Engineer: The target is a helix-turn-helix protein from Bacillaceae: MRQKEKSNQFAIFLYNARLERGWSLREAGMRTGLEPSYINRLERGKRINPSVSTIQSLAVAFQVEMIDLAELVLQTLEKEKNNH

The starting antibody Fv is: VH: DVQLQESGPGLVKPSQSLSLTCSVTGYSITSKYYWSWIRQFPGNKLEWMGYINSDGSTVFNPSLKSRFSITRDTSKNQFFLKLNSVTTEDTATYYCTRDKGPSYAFAFWGQGTSVTVSS VL: DIQLTQTTSSLSASLGDRVTISCRASQDFPFIFNWYQQKPDGTVKLLIYYIDLLASGVPSRFTASGSGRDYSLAISNLEQEDIATYFCQQKYLGLTTFGGGTKLEIK

Predicted starting complex, target first:
């Protein structure tokens, strides 16, 4: 159900990126410096407005450009506003 | 400005190895992004085979059997596909690509190189 | 696994027409969804990413939409250069798959 929300492409990216690397939530936590429970909430779409430093940590860990990941977060936020 | 170009043999005999090179200009393969191999079978079906990340780590299509590897030579800005023990089912046009970040869209494609596996 | 079905394998239209190419997913999950154009010479270009966002340099006469299992690419004011095969693509749970393609011909 949470994975069926198309407005949350950020969550979809995180879940796919972690699983294709074979990372557990704990391993993703170690690589990002974030709590595994927080990563789980991001992947489930329960948190959609991470801080700039959080986006940077994720971008480094998943080896994507910071600006590309930030754009994805902004797209997710804009779609949530439009779906009140 | 980023350009990708595939090269390799057009004809390979069954049971031999297929080796393909992707030469990249305009962007360093060690900087960012995922660098993928995609093949297109006769009849148009496209199949993503896997990628090599800018850090050299690899991810392979989980539905494919492990008969291939993806490697790179960072000094030449090239990455490679090696497919062992080929059969006629490996006859395809092979493309190398670079992604568009977290969208997993393949934004840049080489021209494609045709490979026939035949006696 | 999510399979993508483009039920129309070939489509014929006239210059200036509007056409719609359909792609249906086997499952109703949130997944990443993109469209590509392959010219007759084998050249492939990204057209659409994230369901409905235009890739750089793609004319605005290309549009896309979709939700659930049903996705479409629309081309308005068809031009000769639009002769191509069009592919949908998804990514979910480590697996990238493509639709079978829809060949567009101009009569």
């Amino acid at each position: 159900m949470r994975q069926k929300e198309k407005s949350n492409q950020f969550a979809i990216f995180l879940y796919n990126a972690r699983l294709e690397r074979g990372w557990s939530l704990r391993e993703a936590g170690m690589r990002t410096g974030l709590e595994p429970s927080y990563i789980n909430r991001l992947e489930r779409g329960k948190r959609i407005n991470p801080s700039v430093s959080t986006i940077q940590s994720l971008a480094v860990a998943f080896q994507v450009e910071m600006i590309d990941l930030a754009e994805l977060v902004l797209q997710t936020l804009e779609k949530e506003k439009n779906n009140h | 400005d980023v350009q990708l170009q595939e090269s390799g043999p057009g004809l390979v005999k069954p049971s031999q190895s297929l080796s393909l090179t992707c030469s990249v200009t305009g962007y360093s393969i060690t900087s960012k992004y995922y660098w993928s191999w995609i093949r297109q079978f006769p009849g148009n079906k496209l199949e993503w085979m896997g990628y090599i990340n800018s850090d050299g780590s690899t991810v392979f299509n989980p539905s494919l059997k492990s008969r291939f590897s993806i490697t790179r030579d960072t000094s030449k800005n090239q990455f490679f596909l090696k497919l062992n023990s080929v059969t006629t089912e490996d006859t395809a046009t092979y493309y190398c690509t670079r992604d568009k970040g977290p969208s997993y869209a393949f934004a840049f494609w080489g021209q494609g190189t045709s490979v026939t596996v035949s006696s | 696994d999510i399979q993508l079905t483009q039920t129309t394998s070939s489509l014929s239209a006239s210059l200036g027409d509007r056409v719609t190419i359909s792609c249906r997913a086997s499952q109703d999950f949130p997944f990443i969804f993109n469209w590509y154009q392959q010219k007759p010479d084998g050249t492939v270009k990204l057209l659409i990413y994230y369901i409905d966002l235009l890739a750089s340099g793609v004319p605005s006469r290309f549009t896309a939409s979709g939700s659930g299992r049903d996705y479409s690419l629309a081309i308005s004011n068809l031009e000769q250069e639009d002769i191509a095969t069009y592919f949908c693509q998804q990514k979910y749970l480590g697996l990238t798959t493509f639709g079978g393609g829809t060949k567009l011909e101009i009569k």

Where does it sit?

Analyst: Against a mostly helical surface including Ile12, Phe13, Glu20, Arg21 and Leu72, and the loop from Gln63 to Glu65. H: and L: mark the binder's heavy and light chains, each numbered sequentially; unprefixed residues are the target's. All structures and outcomes here come from computer predictions, not measurements.

Engineer: Each round modifies the template, the best design so far. What does H:Tyr51Glu do in CDR-H2?

Analyst: It is predicted to bind more weakly. The tyrosine rests against Glu20 and hydrogen-bonds to it. Glutamate puts a negative charge beside that acid, a likely source of repulsion, and the pose shifts.

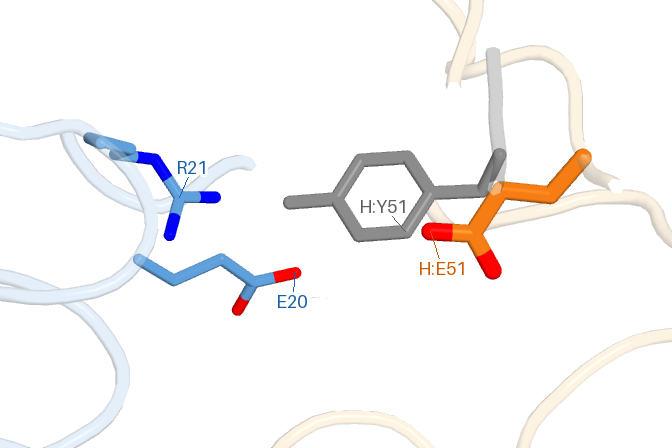
H:Tyr51Glu near Glu20 and Arg21, with the old side chain gray, the new one orange and target residues blue. Here and below, any dashes link polar atoms that lie close in one sampled model; the discussion ignores those that don't recur across predictions.

Engineer: What about H:Tyr33Phe in CDR-H1 with H:Tyr104Asn in CDR-H3?

Analyst: Predicted affinity is lower, and the binder moves. H:Phe33 keeps the contact with Glu65. H:Tyr104 lies against Phe13 and Glu20, hydrogen-bonding to Glu20 and the Ala17 backbone, whereas the shorter asparagine only grazes Phe13. That looks costly, though the swaps aren't separated.

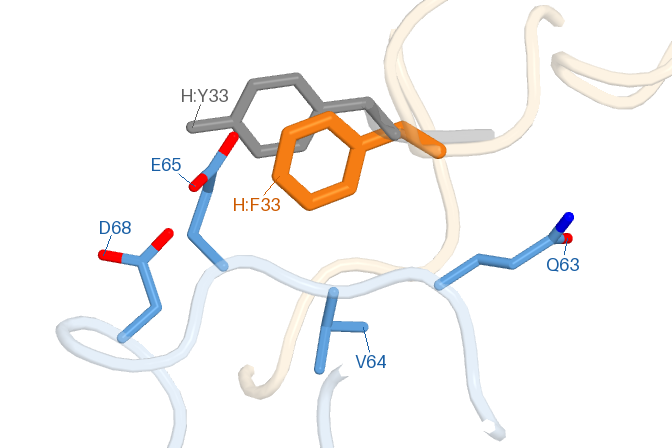
H:Tyr33Phe beside Gln63, Val64, Glu65 and Asp68.

Engineer: And L:Tyr50Trp in CDR-L2?

Analyst: This design is predicted to bind more tightly and becomes the template. Tyrosine touches Gln9 and Leu72; tryptophan also reaches Ile12 and Phe13, so its larger ring probably covers this hydrophobic patch better. H:Tyr33 also gains a backbone-to-backbone hydrogen bond with Gln63.

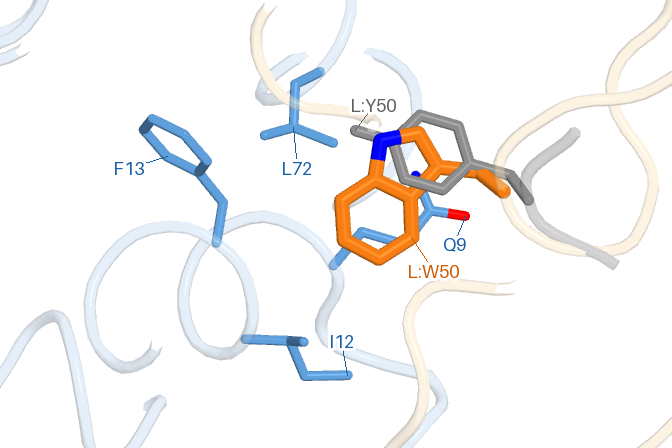
L:Tyr50Trp with Gln9, Ile12, Phe13 and Leu72.

Engineer: Next is H:Gly101Glu in CDR-H3 with L:Asp52Thr in CDR-L2.

Analyst: Predicted affinity is much lower. Where glycine just brushes Val64, glutamate contacts Phe13 and Val64 and forms a salt bridge with Arg21, but also sits near the like charge of Glu20. Threonine gives up L:Asp52's salt bridge to Lys79. The pose shifts and CDR-H1 loses contacts along the target loop, despite a new salt bridge between H:Lys100 and Asp68. Either swap could be responsible.

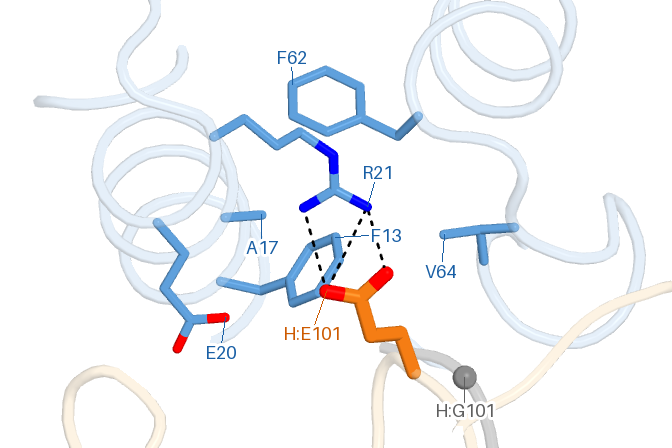
H:Gly101Glu among Phe13, Glu20, Arg21 and Val64.

Engineer: How does H:Pro102Asp in CDR-H3 fare alongside L:Pro30Ile in CDR-L1?

Analyst: The pair is predicted to bind far more weakly. In the template, H:Pro102 nestles against Phe13, Asp68, Leu69 and Leu72, and L:Pro30 against Ile12. The variant has no reliable placement, so its contacts are unknown. An acid in a largely hydrophobic pocket beside Asp68 is a plausible culprit, but only an inference.

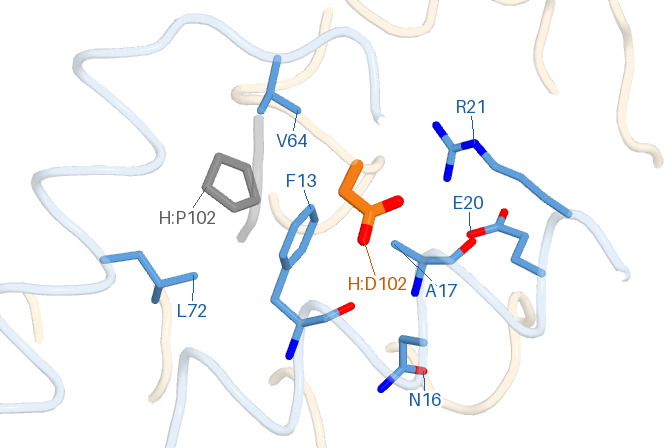
H:Pro102Asp laid onto the template's pose, near Phe13, Val64 and Leu72.

Engineer: What happens with L:Asp28Tyr in CDR-L1 and L:Trp50Phe?

Analyst: Much weaker binding is predicted. L:Asp28 has no stable partner here, and tyrosine only skims Gln3. The smaller ring of L:Phe50 keeps Gln9, Phe13 and Leu72 but loses Ile12, while H:Ser54 loses its hydrogen bond to Gln63. These changes don't clearly explain so large a drop.

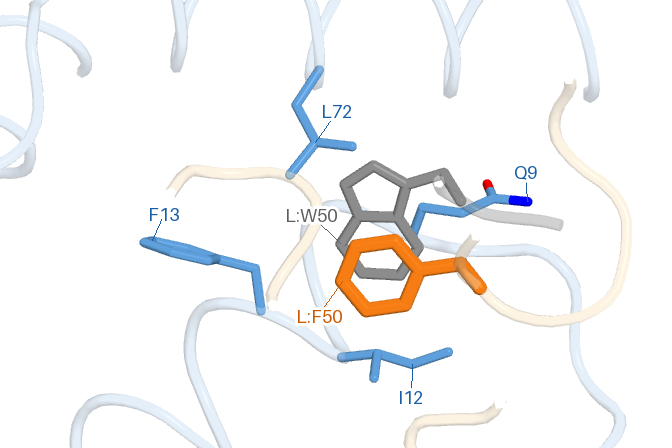
L:Trp50Phe with Gln9, Ile12, Phe13 and Leu72.

Engineer: Suppose L:Trp50Phe comes with H:Tyr34Met in CDR-H1 instead?

Analyst: Predicted affinity is lower than the template's. Methionine cannot reproduce the tyrosine's hydrogen bond to Arg21. L:Phe50 makes a backbone hydrogen bond to Gln9 but no longer covers Ile12 or Phe13, and H:Asp55 loses its hydrogen bond to Gln63. Both phenylalanine variants fit a preference for the bigger ring, though neither isolates it.

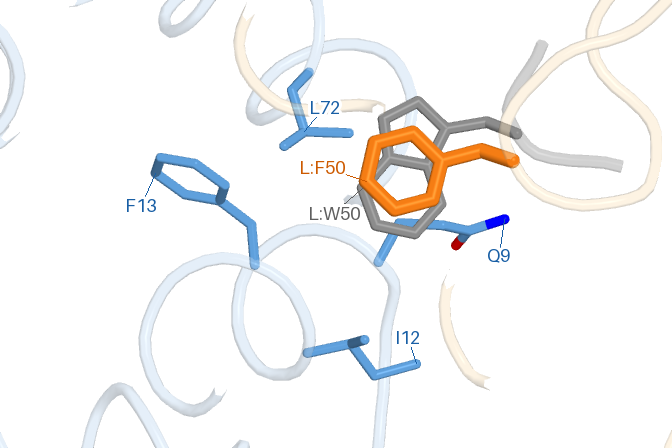
L:Trp50Phe against Gln9, Ile12, Phe13 and Leu72.

Engineer: What does L:Leu93Gln do in CDR-L3?

Analyst: It is predicted to bind more weakly. Leucine lies against Tyr15, Asn16 and Leu19, while polar glutamine retains only the backbone hydrogen bond to Asn16. That bond survives the swap, so the loss probably comes from hydrophobic packing.

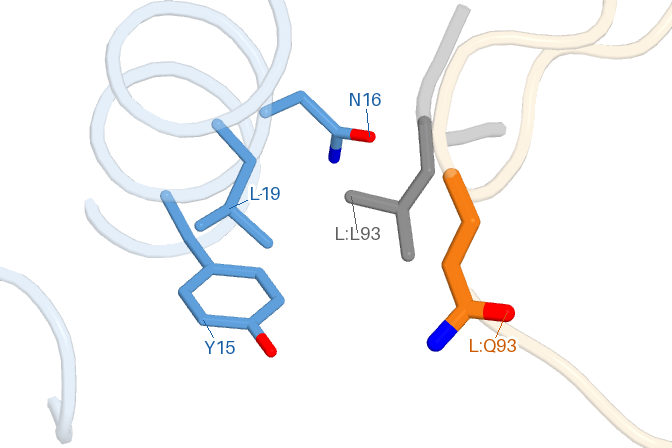
L:Leu93Gln beside Tyr15, Asn16 and Leu19.

Engineer: And H:Tyr33Trp?

Analyst: Predicted affinity falls sharply. In this template, the tyrosine touches Glu65, hydrogen-bonds to Asp68 and pairs its backbone with Gln63's. Tryptophan leans on Val64, Glu65 and Asp68 but makes neither bond, and H:Pro102 loses Leu69. Extra bulk seems a poor substitute for well-placed polar contacts.

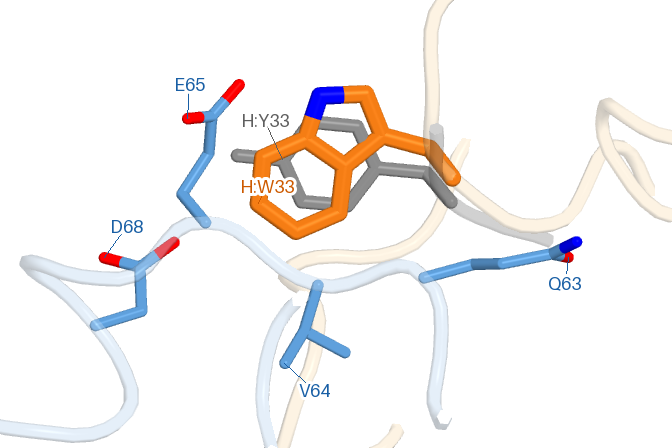
H:Tyr33Trp with Gln63, Val64, Glu65 and Asp68.

Engineer: What about H:Tyr33Phe together with H:Tyr34Phe?

Analyst: The model predicts weaker binding. Both rings lose their hydroxyls. H:Phe33 still touches Glu65 but loses the bonds to Asp68 and Gln63, and H:Phe34 merely grazes Arg21 and Phe62, with no hydrogen bond. H:Pro102 again loses Leu69. The hydroxyls appear useful, though their shares are unclear.

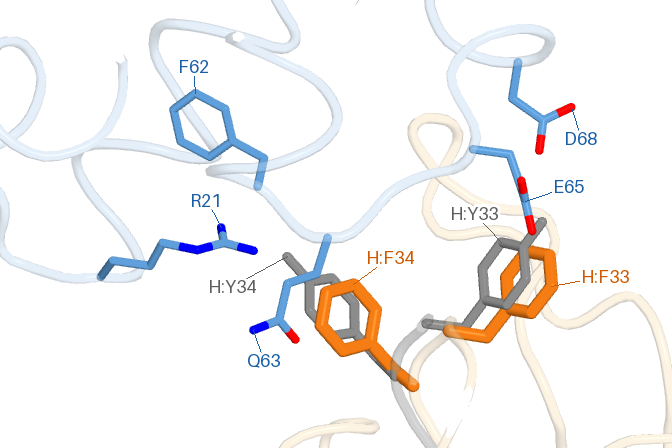
H:Tyr33Phe and H:Tyr34Phe near Arg21, Phe62, Gln63, Glu65 and Asp68.

Engineer: How does H:Pro102Arg fare?

Analyst: It is predicted to bind far more weakly. No dependable pose emerges, so there are no new contacts to compare. Although Asp68 offers an opposite charge, a long, charged side chain probably cannot fit where proline meets Phe13, Leu69 and Leu72.

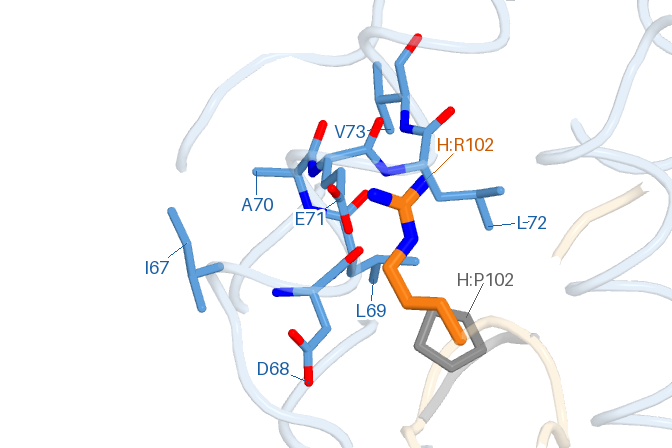
H:Pro102Arg laid onto the template's pose, near Asp68, Leu69, Glu71 and Leu72.

Engineer: Next come L:Pro30Ala and L:Ile32Glu, both in CDR-L1.

Analyst: Predicted affinity is lower. Both original residues press on Ile12. Alanine hardly reaches it, and glutamate finds no lasting contact. Uncovering that hydrophobic side chain is the likely cost of the pair.

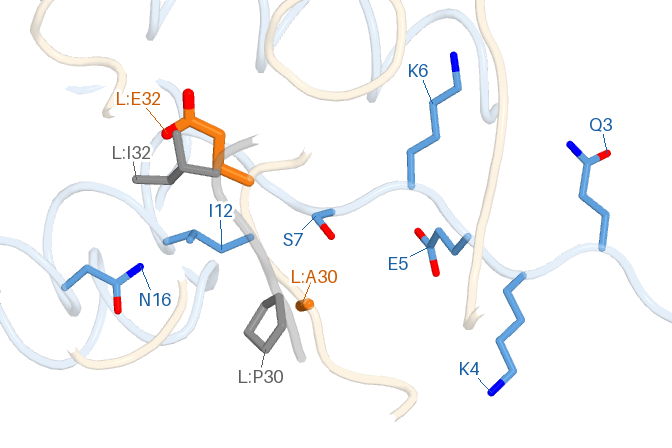
L:Pro30Ala and L:Ile32Glu near Lys6, Ile12 and Asn16.

Engineer: And H:Pro102Val with L:Pro30Arg?

Analyst: Predicted affinity is higher, and both swaps enter the template. Valine, compact and nonpolar, keeps proline's contacts with Phe13, Asp68, Leu69 and Leu72 and adds Val64. Arginine leaves Ile12 to lie along Tyr15, hydrogen-bonding to Glu43's backbone and, through its own backbone, to Asn16. L:Phe29 also gains Tyr15, while H:Tyr33 and H:Ser54 lose their bonds to Gln63. Neither swap can be credited alone.

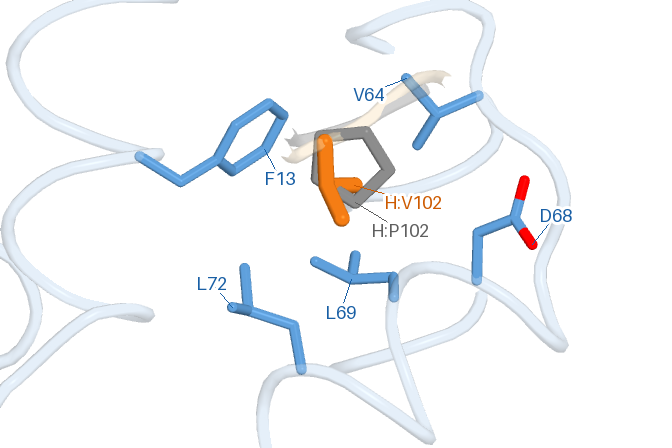
H:Pro102Val among Phe13, Val64, Asp68, Leu69 and Leu72.

Engineer: What does L:Tyr92Leu do in CDR-L3?

Analyst: The variant is predicted to bind more weakly. Tyrosine only brushes Tyr15 and Asn16, and leucine only Asn16, so the effect may be indirect. L:Arg30 loses its bond to Glu43, and L:Ile32 and L:Leu93 lose packing on Asn16, although H:Tyr104 gains some on Glu20. The ring may brace its neighbors.

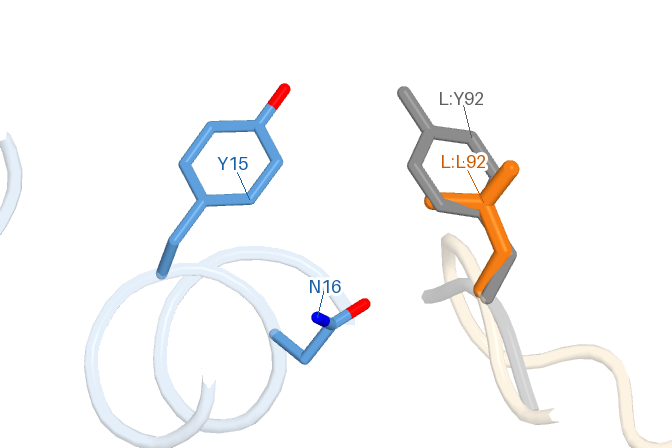
L:Tyr92Leu beside Tyr15 and Asn16.

Engineer: What about H:Tyr104Phe with L:Asp28Asn?

Analyst: Predicted affinity is lower. H:Tyr104 touches Phe13 and hydrogen-bonds to Glu20, and L:Asp28's backbone now bonds to Lys6; neither replacement holds a stable contact. Among other changes, L:Gly94 gains a backbone bond to Glu20 while H:Tyr51 loses its hydrogen bond there. The missing hydroxyl may matter, but the swaps aren't separated.

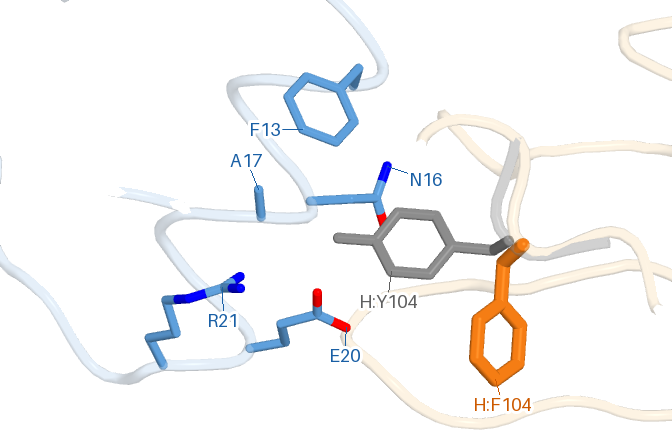
H:Tyr104Phe near Phe13, Asn16, Ala17, Glu20 and Arg21.

Engineer: Which design is best overall?

Analyst: The one carrying L:Tyr50Trp, H:Pro102Val and L:Pro30Arg. It has a confidently modelled interface and is predicted to bind far more tightly than the start: VH: DVQLQESGPGLVKPSQSLSLTCSVTGYSITSKYYWSWIRQFPGNKLEWMGYINSDGSTVFNPSLKSRFSITRDTSKNQFFLKLNSVTTEDTATYYCTRDKGVSYAFAFWGQGTSVTVSS VL: DIQLTQTTSSLSASLGDRVTISCRASQDFRFIFNWYQQKPDGTVKLLIYWIDLLASGVPSRFTASGSGRDYSLAISNLEQEDIATYFCQQKYLGLTTFGGGTKLEIK

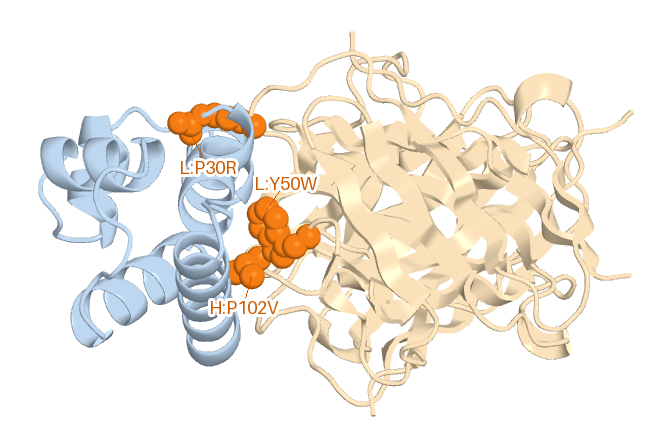
The final complex, with the target pale blue, the binder pale orange and side chains that differ from the start as orange spheres.

Engineer: So what does this target want from a binder?

Analyst: The predictions favor hydrophobic cover around Phe13 and Leu72: a broad ring at L:50 and a compact nonpolar residue at H:102. They also favor nonpolar side chains at L:32 against Ile12 and at L:93 against Tyr15 and Leu19, with tyrosine at L:92 as a possible support. Arginine at L:30, reaching Tyr15 and Glu43, is favored in combination with H:Val102.

The charged residues around that patch appear to want polar partners. Tyrosines at H:51 and H:104 hydrogen-bond to Glu20, H:Tyr34 to Arg21 and H:Tyr33 to Asp68, while L:Lys91 pairs with Glu20 and L:Asp52 with Lys79.

The predictions argue against acids near Glu20, charge at H:102, tryptophan at H:33, and removing those tyrosine hydroxyls, though the evidence on the hydroxyls comes mainly from paired swaps.